Side-chain substitutions in a minibinder for a Prasinovirus protein

The target was a cytidyltransferase-like domain-containing protein from Prasinovirus.

Target sequence: MKSVVFTYGRFNPPHKGHRLMIEQVIETARRANKTPIVVVSHSVGNAKNPLPVENKMRILRRWFPNVTIVASSKDKSIAKIAQNFNKNSIMVVGQNRENSFKFLPFKKVAVPRTLNAPSATMARAAAKAGNTRAFKNMTGYNLTPNLKNKIIKANGKK

Starting binder sequence: NDDDKDEGDLTSDQKDRLVKVLSKHMSDEVAGDITQLFDDGAYKAVAKQLSKSLRKKARKILKSQ

Modelled complex:
């Protein structure tokens, strides 16, 4: 079993706040001499989950090519993935989110909610409005027609 | 596990109802996270941190159309 520092989330779409969170995972893992892992939810097909896992993973791997990034799947939820983690592993969570993950038996380290960090809700709203500049400011990458269409479709717009 | 066949991939209505029920007992952020865990297929693991009454309400929503 691996000793890891990990986080879990939607990343839908990935944005600069997520990038900061993963940087904290990497730094915490470095300090603790553990392996950093990012676990990505596979949920798709609703307003909060417009992008399939392939789009999300491609963006995250571009940002962090040397970090282990894994997706949950229908047969392998975060609970099952975490069964492979050593008991001394650490979960990085957003501030005030520790109680969401009490079922996971790891120490939780909270990352402060700082400083006008973008949210996935804001990034999705910018995409629905066709506001490519705001989307790029929040995410660091371009709103392509493919991404825009998936976000609009999941919200019931043409 | 028969419940696992349809766990995850909740409808928007199921998610809205789950968040509403959970938010009576926890912060909106935590309610949203738990709803996402249900949507992501982790119901059995996360249900143990809910009260028996709340688990029963959540299960009823998960079985609804």
């Amino acid at each position: 079993m691996k000793s890891v520092v990990f986080t879990y989330g939607r990343f839908n779409p990935p944005h600069k706040g997520h990038r900061l969170m993963i940087e904290q995972v990497i730094e915490t893992a470095r300090r603790a001499n553990k392996t950093p892992i990012v676990v990505v939810s596979h949920s798709v097909g609703n307003a909060k989950n417009p992008l399939p896992v392939e789009n999300k993973m491609r963006i995250l791997r571009r940002w962090f090519p040397n970090v282990t990034i894994v997706a949950s799947s229908k047969d392998k939820s975060i609970a099952k993935i975490a069964q492979n983690f050593n008991k001394n592993s650490i979960m990085v969570v957003g501030q005030n989110r520790e109680n969401s993950f009490k079922f996971l038996p790891f120490k939780k380290v909270a990352v402060p909610r700082t400083l006008n960090a973008p949210s996935a809700t804001m990034a999705r709203a910018a995409a629905k409005a066709g506001n490519t500049r705001a989307f790029k400011n929040m995410t660091g990458y371009n709103l392509t027609p493919n991404l825009k269409n998936k976000i609009i479709k999941a919200n019931g717009k043409k | 596990n028969d419940d696992d066949k349809d766990e995850g991939d909740l409808t928007s209505d199921q998610k809205d109802r789950l968040v509403k029920v959970l938010s009576k007992h926890m912060s909106d952020e935590v309610a949203g996270d738990i709803t996402q865990l249900f949507d992501d297929g982790a119901y059995k693991a996360v249900a143990k941190q809910l009260s028996k009454s709340l688990r029963k309400k959540a299960r009823k929503i998960l079985k609804s159309q």

Nothing here was measured in a binding experiment; both the structures and the outcomes are computed predictions.

The first candidate swapped in G32D, which left the binder with far stronger predicted binding than the starting design. Glycine at this spot on helix 2 had only grazed the target's R10. Aspartate gave a backbone hydrogen bond with that residue and a salt bridge to the target's K48, so an acid probably suited this basic patch. Elsewhere, binder D9 paired with target K74, and binder V30 settled against target S100. This became the running best.

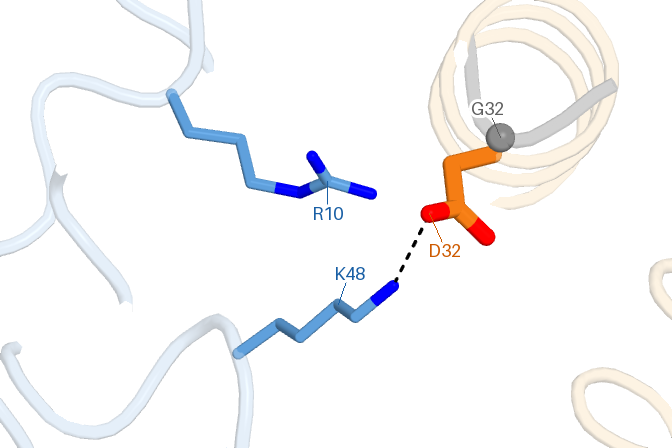
G32D beside target R10 and K48, with the old side chain in gray, the new one in orange and target residues in blue. These views use one predicted model apiece and draw its polar contacts as dashes; only those that persist from model to model count as bonds in the text.

As far as predicted binding went, D9R/Q49N was neutral. In a binder loop, arginine replaced the salt bridge to target K74 with a hydrogen bond to its backbone. On helix 3, the shorter asparagine gave up glutamine's hydrogen bonds to the target backbone at N99, K102 and F103, and rested against F103 instead. The old contacts may have been dispensable, or the changes may have offset each other. Neither substitution was kept.

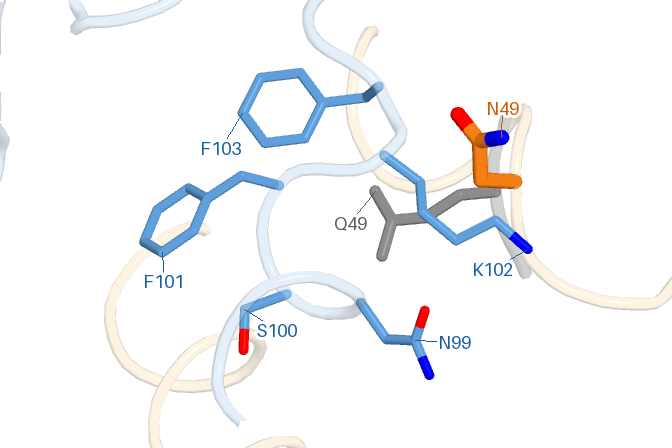
Q49N with the target stretch from N99 to F103.

The L37K variant, modelled with the target, appeared to bind far more weakly than the running best. Leucine on helix 2 had nestled among the target's Y8, F101 and F103, whereas with lysine the binder could not be placed reliably. A charge was probably costly to bury among those aromatic rings.

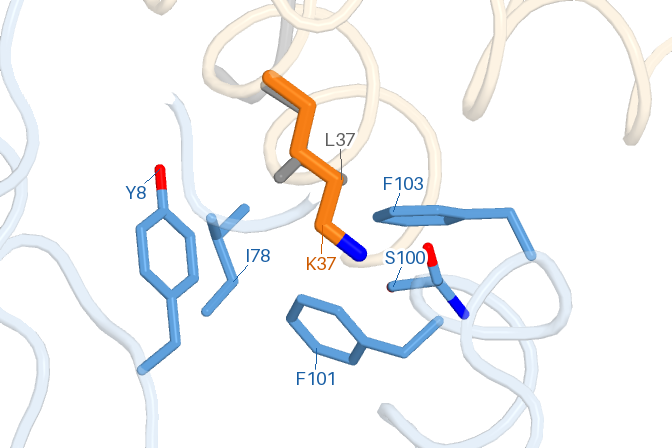
L37K laid onto the earlier design's pose, near target Y8, F101 and F103.

Swapping in L37D also made predicted binding far weaker, again with no dependable model of the complex. Aspartate is short as well as charged, and presumably could not replace leucine against the target's rings. Since both charges failed, the likely requirement was a nonpolar surface. Leucine stayed.

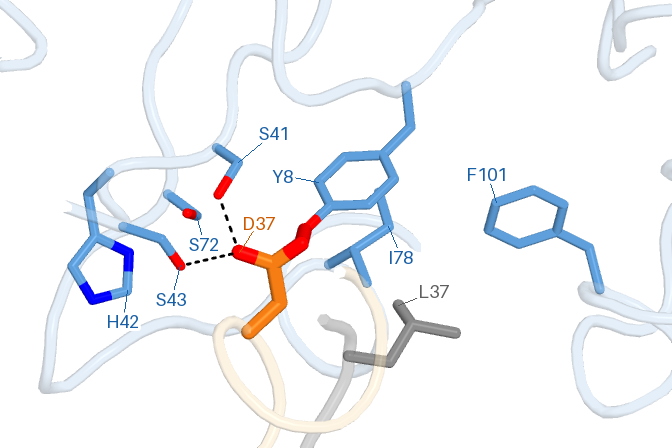
L37D with target residues including Y8, I78 and F101.

For computed binding, V46F on helix 3 was strongly detrimental and was dropped. Phenylalanine touched target F103 as valine had, but binder D40 lost its hydrogen bonds to target H42, and binder D9 lost its salt bridge to target K74. The bulky ring may have nudged the binder out of position.

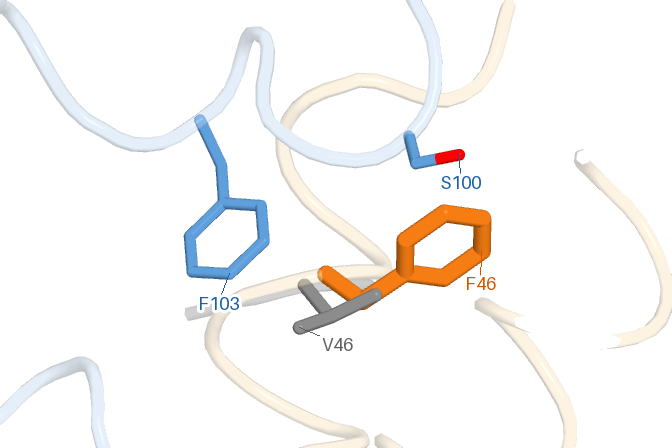
V46F next to target S100 and F103.

In the model, the Q49D variant seemed to bind about as well as the running best. Aspartate lay against target K102 and F103 and kept the hydrogen bond to the F103 backbone, while those to N99 and K102 disappeared. Glutamine's fuller set of bonds apparently added little. The running best was unchanged.

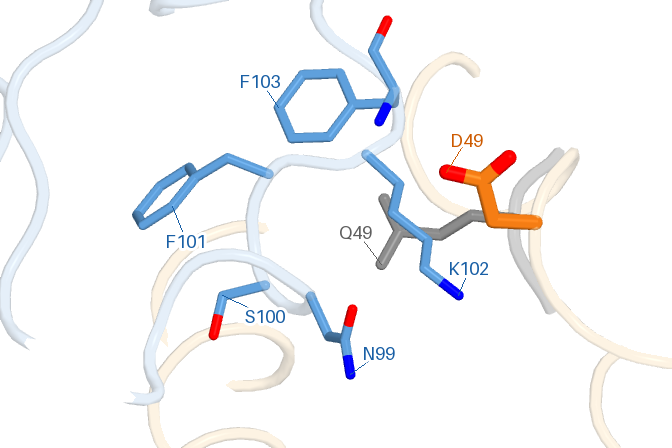
Q49D alongside target N99, K102 and F103.

Introducing E7Y/Q49H made the design a stronger predicted binder. Neither glutamate nor tyrosine at loop position 7 kept in regular contact with the target. Histidine at 49 leaned on target F103 in place of glutamine's hydrogen bonds to the backbone, and binder D40 gained packing against target H42. Contact between the histidine and phenylalanine rings is a plausible reason, but neither substitution was tried alone, so neither can take the credit. Both joined G32D in the running best.

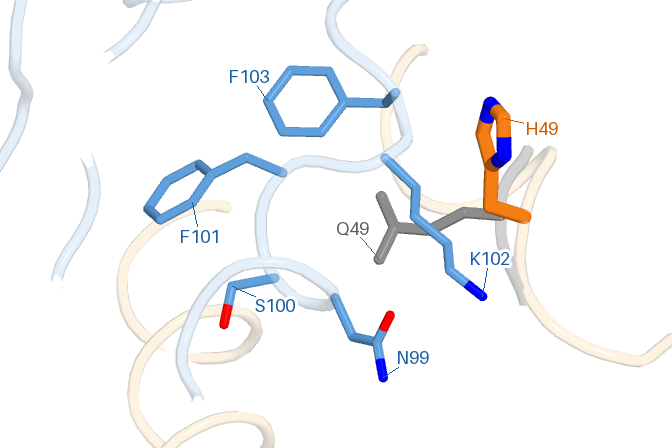
Q49H with target residues N99 through F103.

In terms of predicted affinity, L37Q was very harmful. Glutamine hydrogen-bonded to the backbone of target S100 and still reached F103, but no longer packed against Y8 or F101. Binder V30 and A45 also lost their packing with target S100 and F103, respectively. Even an uncharged polar group seemed a poor substitute for leucine, which was retained.

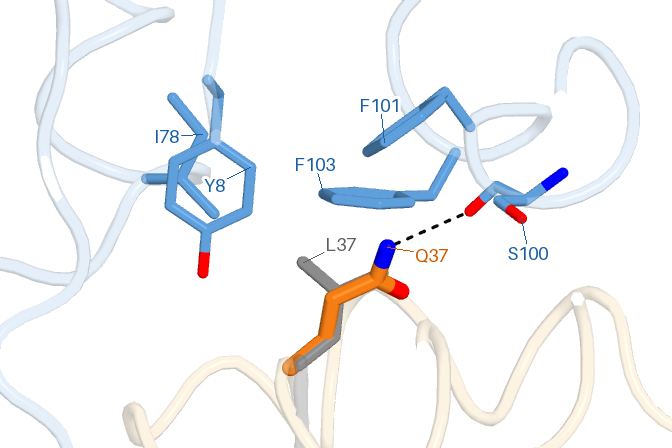
L37Q among target Y8, S100, F101 and F103.

The D33E variant appeared to bind more weakly when modelled, and was set aside. The longer acid on helix 2 kept the salt bridge to target R97 and reached F101, but lost the hydrogen bond to S100 and the packing against R97. Although binder D32 gained a salt bridge to target R10, aspartate's shorter reach probably fitted position 33 better.

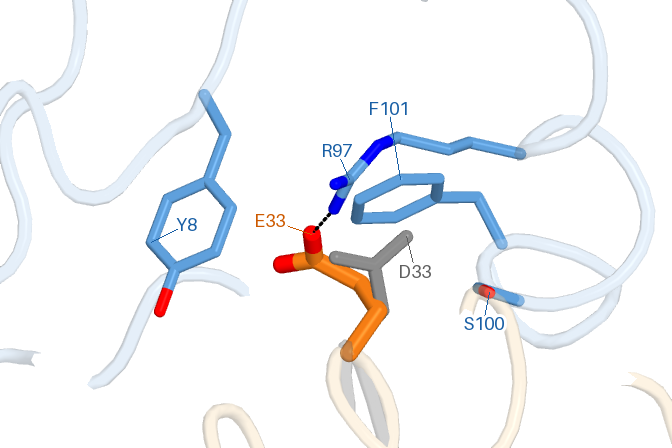
D33E near target R97, S100 and F101.

Putting A45V into helix 3 weakened predicted binding, so alanine stayed. Valine kept the contact with target F103 and added one with A79, while binder D40 lost a hydrogen bond to the backbone of target S43. The extra bulk may have cost more in nearby polar geometry than it returned in packing.

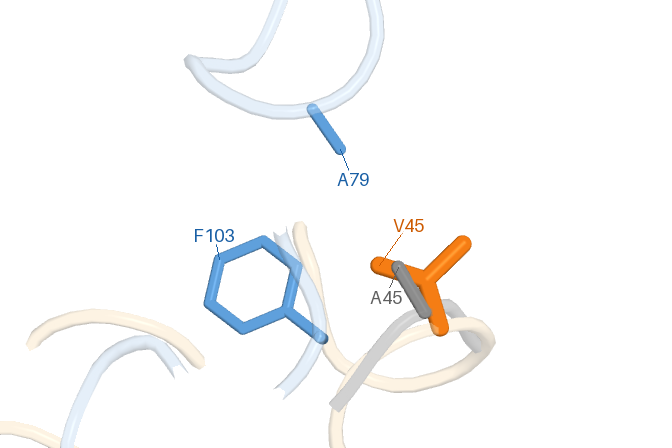
A45V with target A79 and F103.

As far as modelled binding was concerned, V46E was highly detrimental and was discarded. Glutamate still lay against target F103, but binder V30 lost its packing with target N99, as did binder D33 with target R97. Taken with V46F, this suggested that position 46 needed a side chain both compact and nonpolar.

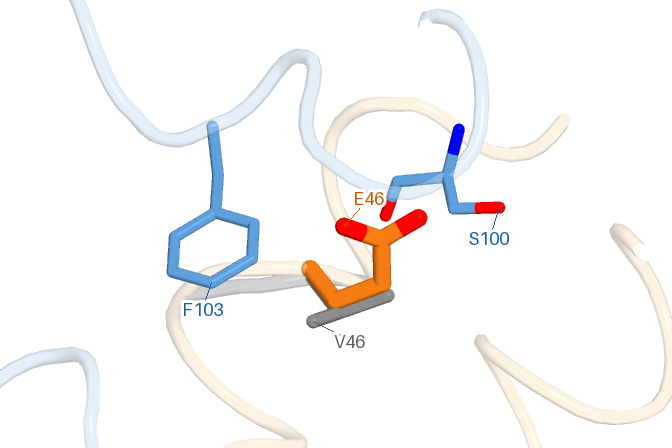
V46E beside target S100 and F103.

The D9A variant looked about level with the running best in predicted binding, and was not carried forward. Alanine removed the salt bridge to target K74 and made no lasting contact of its own. Meanwhile binder K15 gained a hydrogen bond to target N46, and binder D32 a salt bridge to target R10. The loop's charge pair was apparently either minor or easily compensated.

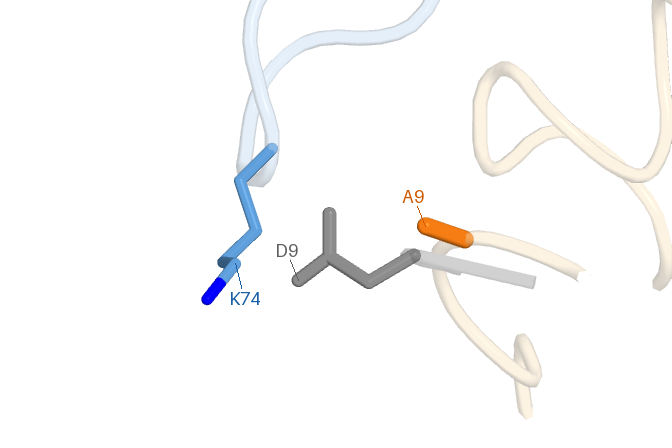
D9A shown with target K74.

Swapping in S12N on helix 1 strengthened predicted binding. Serine had contacted only the target's terminal K158. Asparagine sat against target N46 and A47 and hydrogen-bonded to the backbones of A47, A154 and K157, while its own backbone bonded to that of K158. Binder L10 and K15 also gained hydrogen bonds to target N46, though binder D39 lost one to target S43. The longer amide probably helped by spanning the gap between this target loop and the target's C-terminal end. S12N entered the running best.

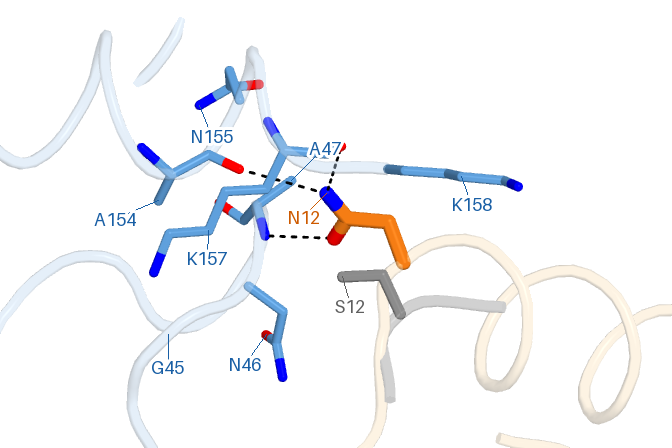
S12N with target N46, A47, A154, K157 and K158.

For predicted binding, D9Y/D40F was severely detrimental, and neither substitution was kept. The complex had no trustworthy arrangement. In the running best, binder D9 no longer held a steady contact, whereas D40 on helix 2 hydrogen-bonded to target Y8, S41, H42, S43 and S72. A phenylalanine side chain cannot make such bonds, so D40F was the likelier cause, although it was not tried alone.

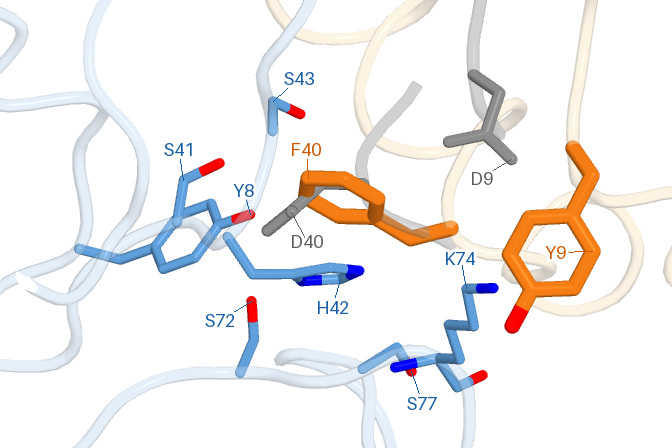
D40F and D9Y with target Y8, S41, H42, S43, S72 and K74.

Modelled in the complex, the N12E/L37Y variant seemed a far weaker binder and was rejected. Glutamate only brushed target G45 and N46, giving up asparagine's hydrogen bonds, perhaps because a carboxylate cannot donate them. Binder L10 and K15 lost their bonds to target N46 too. Tyrosine at 37 kept leucine's aromatic partners and added a hydrogen bond to the backbone of target S100. The lost contacts pointed toward N12E, but tyrosine's size could also have contributed.

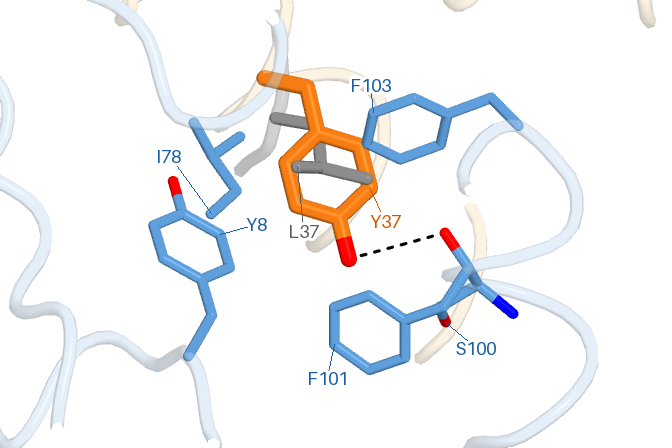
L37Y among target Y8, S100, F101 and F103.

Introducing K15Y on helix 1 left predicted binding about the same, and lysine stayed. Tyrosine replaced the close approach of like charges at target R10 with a hydrogen bond, and rested against K48. However, lysine's contacts with target N46 vanished, along with binder E29's salt bridge to target R113 and binder D39's backbone hydrogen bond to target S43. Gains and losses plausibly cancelled.

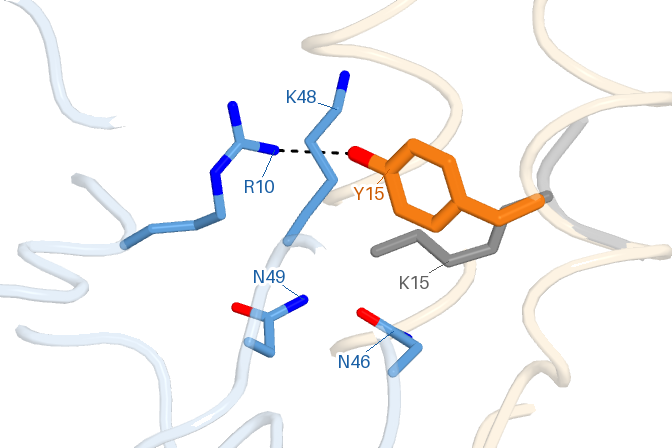
K15Y near target R10, N46 and K48.

In terms of computed affinity, V30S on helix 2 was strongly detrimental and was not adopted. Valine had packed against target N99 and S100, while serine offered a hydrogen bond to S100. Farther away, binder N12 lost its hold on target A47, and binder L10 its bond to target N46. Valine's nonpolar bulk may have helped seat the whole binder.

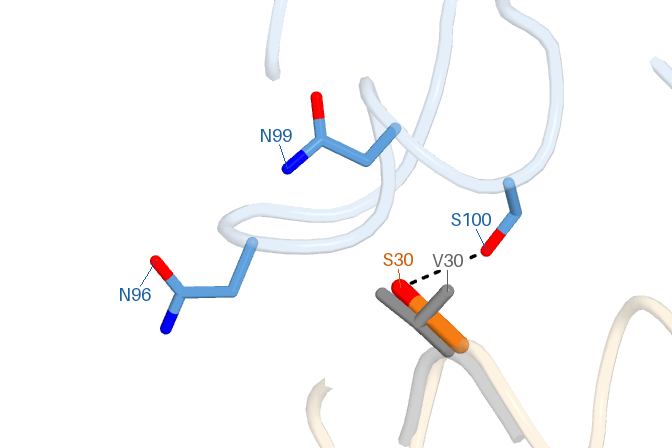
V30S with target N96, N99 and S100.

The best design overall carried E7Y/S12N/G32D/Q49H. It had a confidently modelled interface and was predicted to bind far better than the start.

Final binder sequence: NDDDKDYGDLTNDQKDRLVKVLSKHMSDEVADDITQLFDDGAYKAVAKHLSKSLRKKARKILKSQ

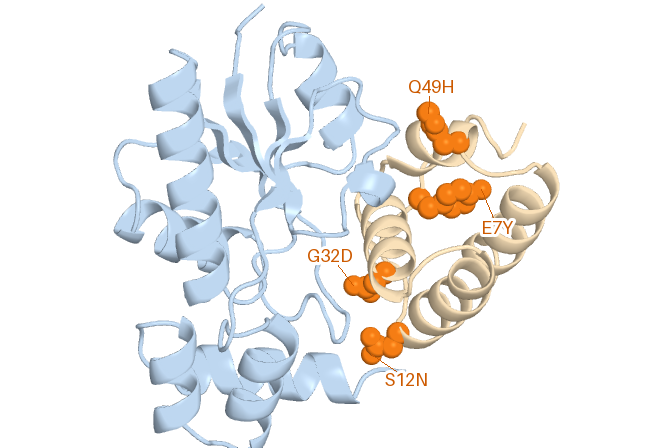
The whole final complex, with the target in pale blue, the binder in pale orange and the side chains of E7Y/S12N/G32D/Q49H as orange spheres.

For this target, the predictions favored closely fitted nonpolar side chains at the aromatic patch: binder L37 against target Y8, F101 and F103, and compact A45 and V46 against target F103, with binder V30 nearby on target N99 and S100. Around these they favored aspartates, with binder D32 facing target R10 and K48, D33 facing target R97 and S100, and probably D40 in the polar site around target S41 to S43. Asparagine was preferred at binder position 12, where it could bond to the target backbone. Binder Y7 and H49 were favored as a pair, while positions 9, 15 and 49 tolerated some variety.

The predictions argued against charged or strongly polar side chains at binder position 37, a large ring or an acid at 46, more bulk at 45, a longer acid at 33 and serine at 30. An added contact was no guarantee of better predicted binding, especially when it came at the expense of existing packing or hydrogen bonds.